# Reading a nanobody interface, edit by edit

The target, a barstar family protein from an Erysipelotrichia bacterium (possibly one domain of it): MNIYILNGKMFTTKKEAYSYLKRILPLPTYFSNNLDSLYDCLVDYLQNATIILINQKDLLDNLNDYGKNIIDVFEDVTKNVENFTFIKQ

The starting binder, a 120-residue nanobody: QVQLQESGGGLVQPGGSLRLSCAASGSDFRLYVMGWYRQAPGKQREQVATILRYDGGNYADSVKGRFTISRDNAKNTVYLQMNSLKPEDTAVYYCNAEDTGTRRGPYDSWGQGTQVTVSS

The two are predicted to dock like this:
């Protein structure tokens, strides 16, 4: 079981969000810096993982609807991947 | 498996508008890349528009600025708003759902199609 902590304060722009995600998560080199690619990569490569998002408010304040869509990706992965857990704080 | 049902086709004059709907059932709609394709008699089926799960849509050059694809995940429905219709838009329009996020590779589902006729 791998635990990954994502800090919402680091999601300052779309570009910075993807740079940050690539630093923290073991995303493959073909990851295309968009939400559909993020969903696919999480489903394919992050089994047996727990993702903890702290400072959720900062993520939403910085990115608005796009921030909600990022959260939706992680929530949707829990529906299709056994032993994938997403916790928001 | 997703099952798709198109509606909203019909006869319209050049310059007119139609809105196609595609209702999905049987699966989690949010997880599909959705699209509209069309086929005129004697021609191959061609992509008209696609919309990603979380991101925006893509359009064939021939419809850019006139057609808009959108999705409503709460209603499990994808739409194609068609404005400024031309006779060359006459075709059977098909809804498509693609699940590219599974480990078993892409899985396509198709609707039965709805006829759009643009005629003066």

The site is a largely helical patch of the target, where acidic Asp36, Asp40, Asp72 and Asp76 lie alongside Leu35, Tyr39 and Val73. The nanobody initially meets it mostly through its CDR1 and CDR2 loops. Numbering runs sequentially along each chain and follows no antibody scheme.

Structures and outcomes are computed, not measured: each change in binding reflects how a model rates the variant's predicted interface. Every edit is made in the binder, on the running best.

## 1. D55M

Problem: Binder Asp55, in CDR2, hydrogen-bonds to the target's Leu35 backbone but sits near the like-charged Asp36. What does methionine do here?

Solution: The variant ranks worse and is dropped. It has no reliable pose; losing the hydrogen bond may outweigh any relief from repulsion.

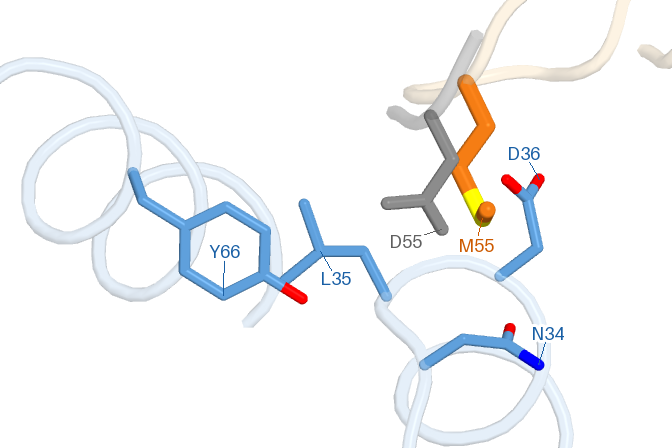
D55M near target Leu35 and Asp36, with the old side chain gray, the new one orange and target residues blue. Each close-up shows one of several predicted models, with close polar atoms joined by dashes; only those that persist from model to model count as bonds in the text.

## 2. Y54I and D55Y

Problem: Binder Tyr54 lies against target Leu35, Asp36, Tyr39, Asp72 and Val73 and hydrogen-bonds to Asp76, while Asp55 bonds to Leu35. How do isoleucine and tyrosine compare?

Solution: The pair ranks lower, and its placement is uncertain. Both side-chain hydrogen bonds are probably disrupted, but neither edit can be blamed alone.

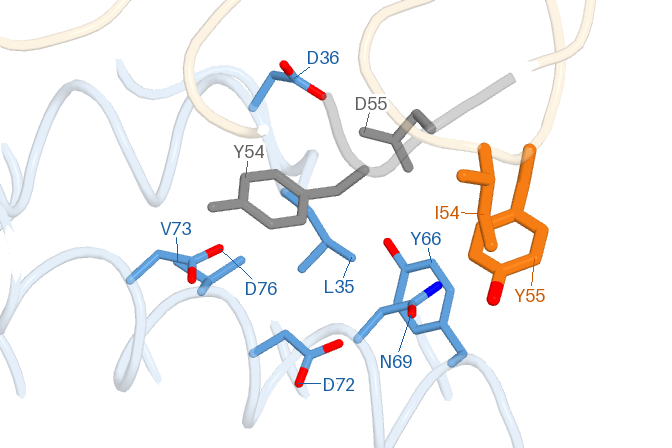
Y54I and D55Y overlaid on the earlier pose, near target Leu35, Asp36 and Asp76.

## 3. L52F and R103K

Problem: Binder Leu52 rests on target Asp36, and Arg103, in CDR3, on Gln47. What follows from a ring at 52 and a shorter cation at 103?

Solution: The ranking hardly moves, so the starting design stays. Phe52 still meets Asp36 and Lys103 only grazes Val43, suggesting some tolerance at both positions.

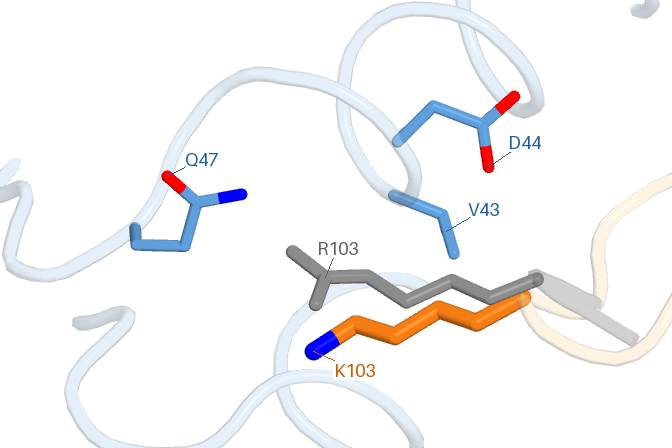
R103K near target Val43, Asp44 and Gln47.

## 4. R30S, Y54F and R103N

Problem: Binder Arg30, in CDR1, forms salt bridges with target Asp72 and Asp76; Tyr54 bonds to Asp76, and Arg103 touches Gln47. What happens when all three change?

Solution: This variant ranks worse, with no dependable pose. Serine lacks the charge and phenylalanine the hydroxyl that engaged Asp76, a plausible cause, though the edits are not separated.

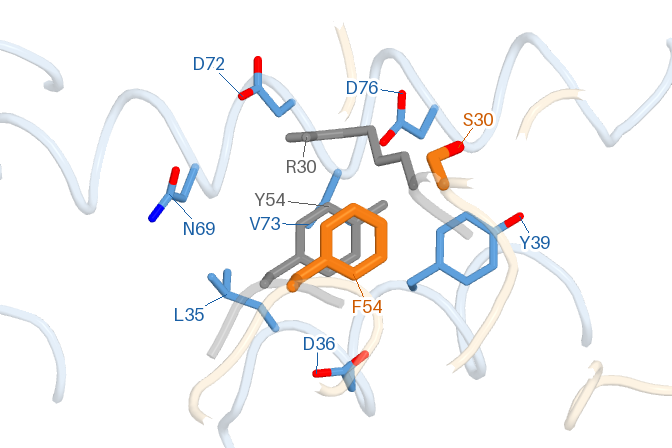
R30S and Y54F near target Asp72 and Asp76.

## 5. D99L

Problem: Binder Asp99, in CDR3, has no consistent contact with the target. Does a hydrophobic replacement matter?

Solution: It ranks about level and is not kept. Leu99 makes no lasting contact either, and binder Arg30's lost packing on target Asp76 carries no evident cost.

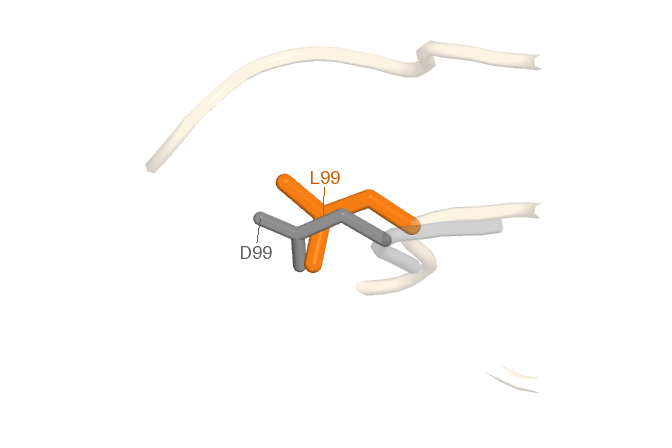
D99L, with no target residue close enough to draw.

## 6. L52M and T102G

Problem: Binder Leu52 touches target Asp36, while Thr102 in CDR3 has no regular partner. How do two more flexible residues fare?

Solution: The variant ranks better and becomes the running best. Met52 keeps the Asp36 contact, and Gly102 brushes target Val43 and Asp44. Flexibility may ease the fit, but these light contacts explain little.

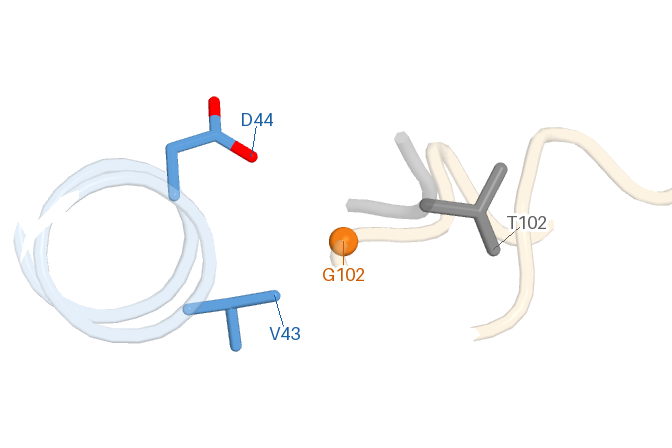
T102G near target Val43 and Asp44.

## 7. M52Q, Y54R and G101D

Problem: Binder Met52 sits on target Asp36, Tyr54 spans Leu35, Tyr39 and Val73, and Gly101 skims Val43. How does a more polar trio compare?

Solution: It ranks far lower and finds no trustworthy pose. Although the site is acidic, arginine may be a poor substitute for a ring among hydrophobic neighbors; the other edits could also contribute.

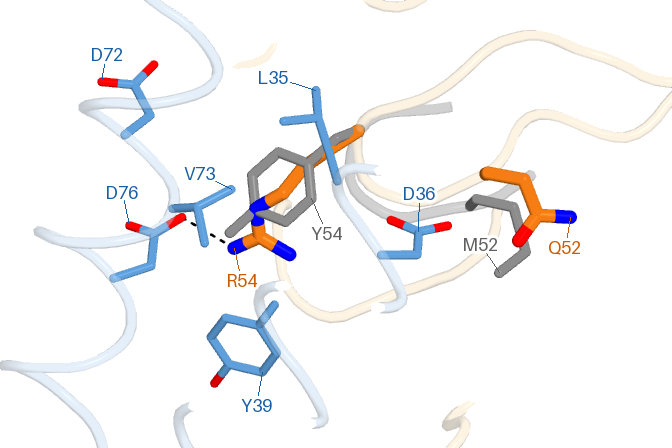
M52Q and Y54R near target Asp36, Tyr39 and Asp76.

## 8. D55E, D99L and D108T

Problem: Binder Asp55 now hydrogen-bonds with target Asp36, close to its negative charge. Asp99 and Asp108 have no stable contacts. What comes of replacing all three?

Solution: The result ranks higher, and all three edits carry forward. Glu55 lies against target Leu35 and hydrogen-bonds to its backbone and to Tyr66, perhaps because the extra methylene extends its reach away from Asp36. Leu99 grazes Tyr39 and Asn80, while Thr108 stays clear. The backbones of binder Gly101, Arg103 and Arg104 gain bonds to target Asn80. Credit cannot be assigned to one edit.

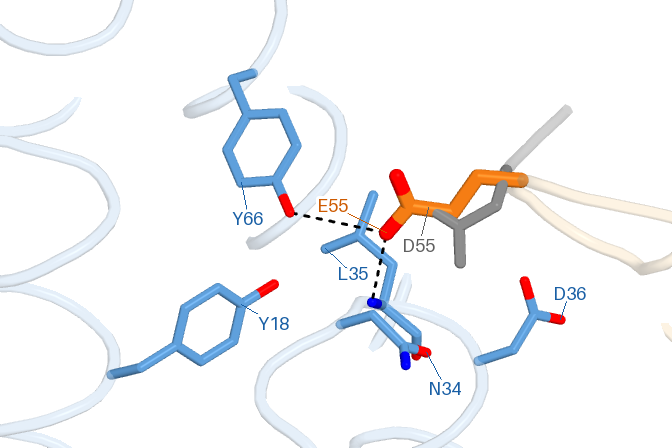
D55E near target Leu35, Asp36 and Tyr66.

## 9. T100S

Problem: Binder Thr100 lightly touches target Asn80. What does removing its methyl group do?

Solution: The ranking is essentially unchanged, and threonine stays. Ser100 has no persistent contact, and binder Gly101 and Arg103 each lose a backbone bond to Asn80, so not every bond there appears essential.

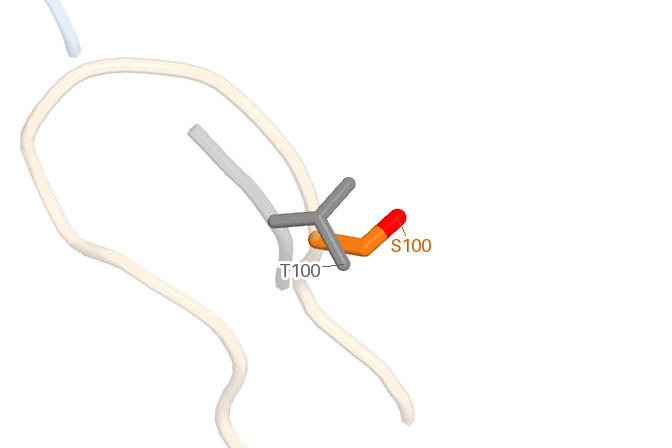
T100S, with no target residue near enough to show.

## 10. R104L

Problem: Binder Arg104 hydrogen-bonds to the target's Lys79 backbone, lies against Asn80 and bonds to it through its own backbone. How does leucine compare?

Solution: This single edit ranks far better, giving a new running best. Leu104 keeps both Asn80 contacts and gives up the Lys79 bond. No added contact explains the gain; a compact, uncharged side chain may simply sit more comfortably beside positive Lys79.

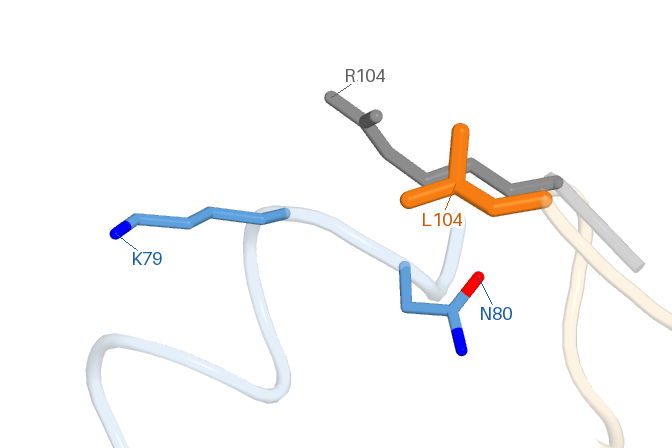
R104L near target Lys79 and Asn80.

## 11. R103L, L104Y and G105N

Problem: Binder Arg103 bonds to target Lys79 and Asn80 and touches Glu82. Leu104 holds Asn80, which Gly105 grazes. What happens when this stretch is rewritten?

Solution: The variant ranks much worse. Leu103 keeps its Asn80 bonds and adds Val81 but loses Lys79. Tyr104 touches Asn80 without the backbone bond, and Asn105 makes no firm contact. Extra bulk at 104 and 105 may distort the loop.

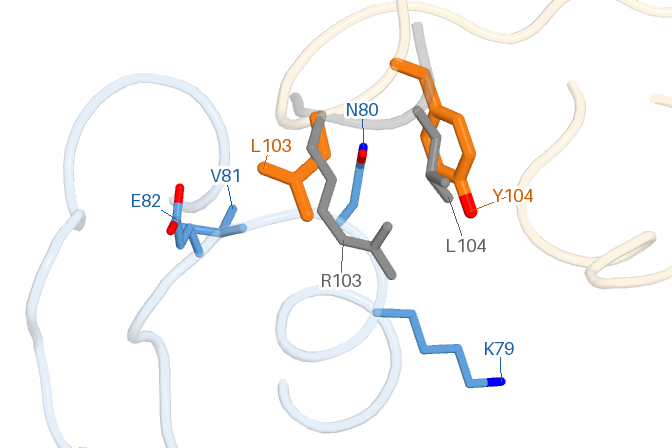
R103L and L104Y near target Lys79, Asn80, Val81 and Glu82.

## 12. V33I, N58D and G102R

Problem: Binder Val33 (CDR1) and Asn58 (CDR2) lack steady contacts, and Gly102 skims target Val43 and Asn80. What do these replacements bring?

Solution: Together they rank far lower. Ile33 and Asp58 remain unengaged, while Arg102 bonds to target Asp44 and Tyr45. Binder Gly101 and Arg103 lose bonds to Asn80, and Arg103 also loses Lys79. CDR3 may be pulled out of position, since losing Asn80 bonds was harmless in variant 9.

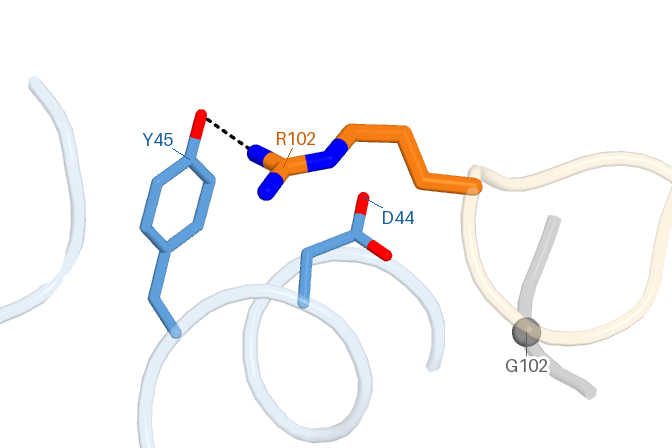
G102R near target Asp44 and Tyr45, with the old binder overlaid on the new pose.

## 13. G57T, T100S and Y107E

Problem: In the running best, binder Gly57 (CDR2), Thr100 and Tyr107 (CDR3) have no sustained target contact. Does changing them register?

Solution: The variant ranks better and takes over as the running best. Of the three, only Ser100 reaches the target, just brushing Asn80. Binder Gly56 gains a backbone bond to Asp36, while Arg53 loses its salt bridge there and Arg30 its packing on Asp72. The benefit is probably indirect.

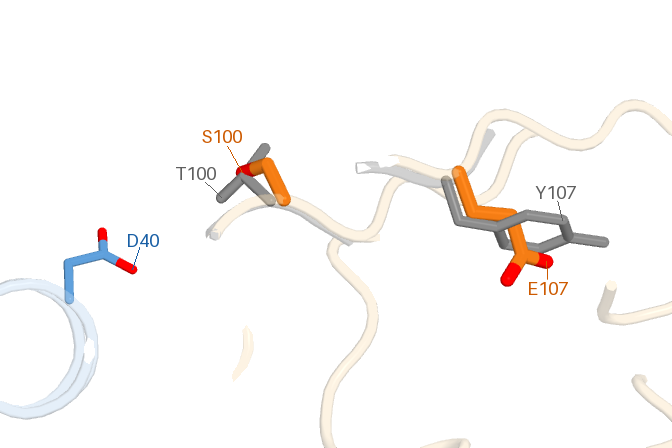
T100S and Y107E, with target Asp40.

## 14. R53P

Problem: Binder Arg53 forms a salt bridge with target Asp40, leans on Tyr39 and bonds to Asp36 through its backbone. What does proline do?

Solution: It ranks far worse. Pro53 scarcely reaches Asp36, and binder Glu55 ends up near that like charge. Proline has neither a positive charge nor a backbone NH, and it constrains the loop; any of these could explain the fall.

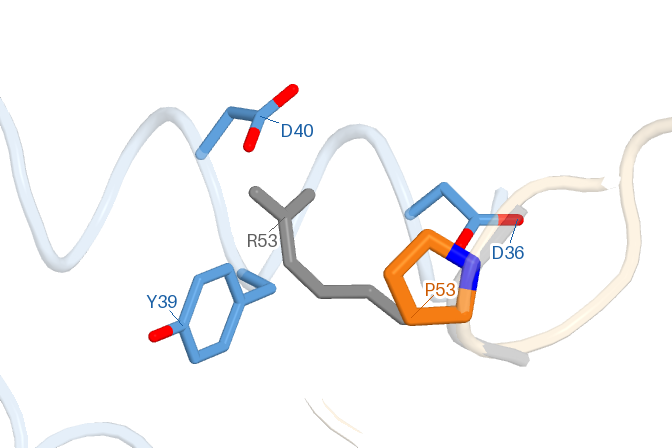
R53P near target Asp36, Tyr39 and Asp40.

## 15. D28A, Y54S and E55Q

Problem: Binder Asp28, in CDR1, grazes target Lys79. Tyr54 covers Leu35, Tyr39 and Val73, and Glu55 bonds to Leu35 and Tyr66. How does this trio fare?

Solution: It ranks much lower, and no pose is convincing. Serine keeps a hydroxyl but lacks the ring's reach and surface, a likely cost, though the other edits may share the blame.

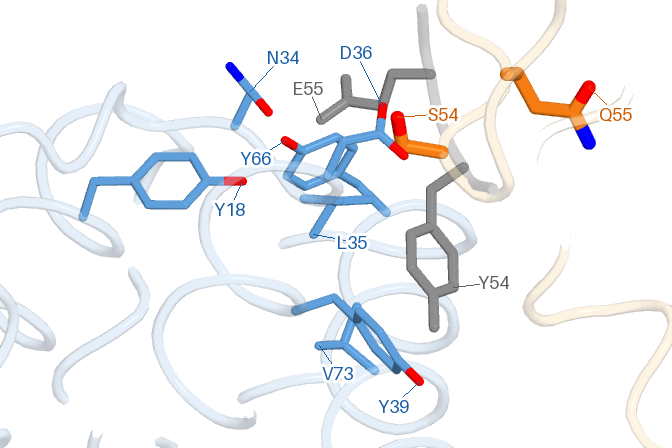
Y54S and E55Q overlaid on the earlier pose, near target Leu35, Tyr39 and Tyr66.

## 16. R53H, Y54E and R103V

Problem: Binder Arg53 pairs with target Asp40, Tyr54 bonds to Asp76, and Arg103 engages Lys79 and Asn80. What follows from replacing all three?

Solution: The variant ranks far worse and cannot be placed reliably. Removing two cations and adding an anion probably suits this acidic surface poorly.

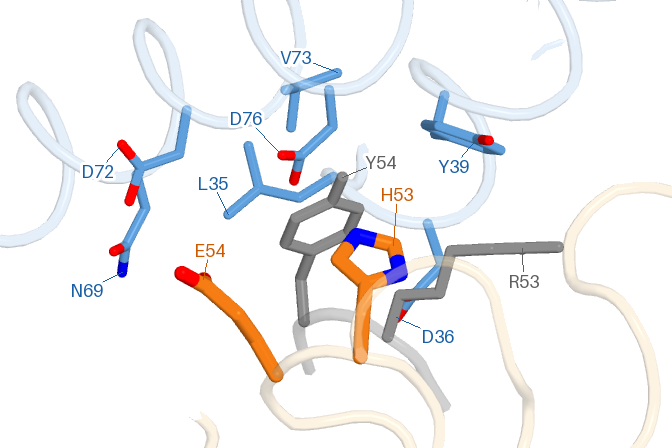
R53H and Y54E overlaid on the earlier pose, near target Asp36, Tyr39 and Asp76.

## 17. Y54E

Problem: Binder Tyr54 contacts target Leu35, Asp36, Tyr39, Val73 and Asp76. What does glutamate do by itself?

Solution: Alone, it also ranks far lower, with no secure pose, so it could account for the previous result. It likely sacrifices the ring's packing while placing a negative charge near two aspartates.

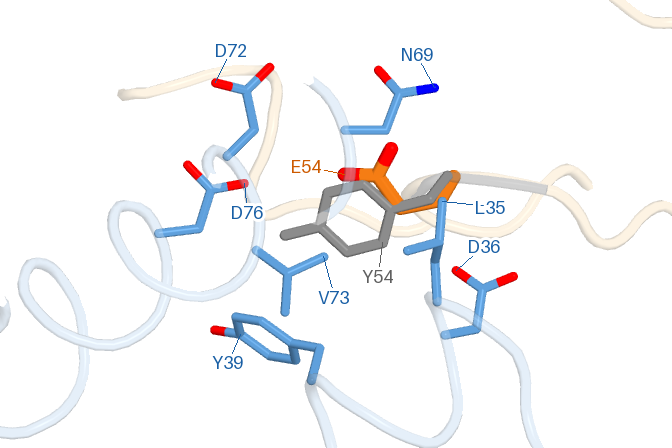
Y54E near target Leu35, Asp36, Val73 and Asp76.

## 18. S100T and R103M

Problem: Binder Ser100 brushes target Asn80, while Arg103 bonds to both Asn80 and the Lys79 backbone. How do threonine and methionine compare?

Solution: They rank about the same, and the running best stands. Thr100 still grazes Asn80. Met103 loses Lys79 but keeps the Asn80 backbone bonds and touches Val81 and Glu82, while binder Asp28 gains a salt bridge to Lys79. Position 103 seems to work largely through its backbone.

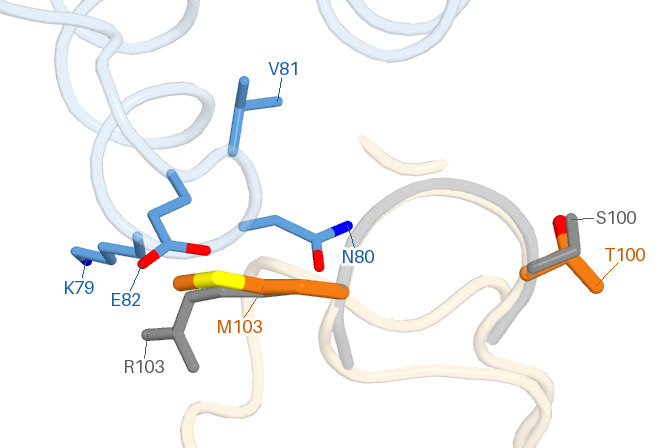
S100T and R103M near target Lys79, Asn80, Val81 and Glu82.

## The final design

The overall best is variant 13: QVQLQESGGGLVQPGGSLRLSCAASGSDFRLYVMGWYRQAPGKQREQVATIMRYEGTNYADSVKGRFTISRDNAKNTVYLQMNSLKPEDTAVYYCNAELSGGRLGPETSWGQGTQVTVSS

It carries L52M, D55E, G57T, D99L, T100S, T102G, R104L, Y107E and D108T. It ranks far above the start, and its interface is predicted with confidence.

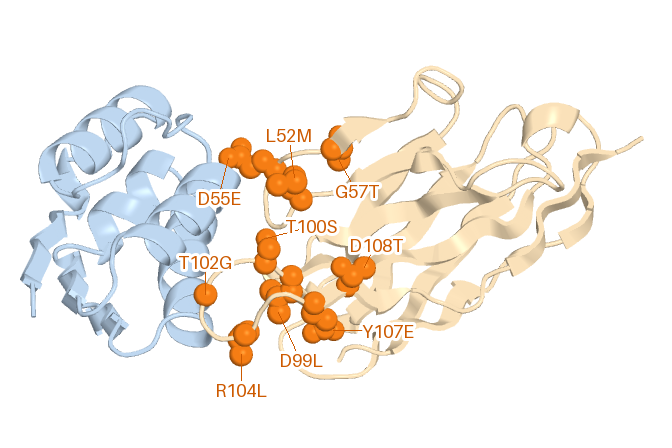
The final complex, target pale blue and binder pale orange, with side chains that differ from the start as orange spheres.

## What this target wants

The predictions favor a CDR2 anchored around target Asp36. Binder Tyr54 supplies a ring for Leu35, Tyr39 and Val73 and a hydroxyl for Asp76. Arg53 supplies a cation for Asp40, and Glu55 a long hydrogen-bond acceptor reaching Leu35 and Tyr66. Hydrophobic Met52 rests alongside. In CDR1, Arg30 pairs with target Asp72 and Asp76, and Leu31 lies on Tyr39, though neither is tested alone.

In CDR3, the predictions favor backbone contact with target Asn80 and leucine over arginine at binder position 104, the clearest single-edit gain. Position 100 accepts serine or threonine, and 103 tolerates methionine.

They disfavor proline at 53, methionine at 55 and glutamate at 54; indeed, every variant that replaces Tyr54 ranks lower. Larger side chains at 102, 104 and 105 also look risky, although that evidence comes only from combined edits.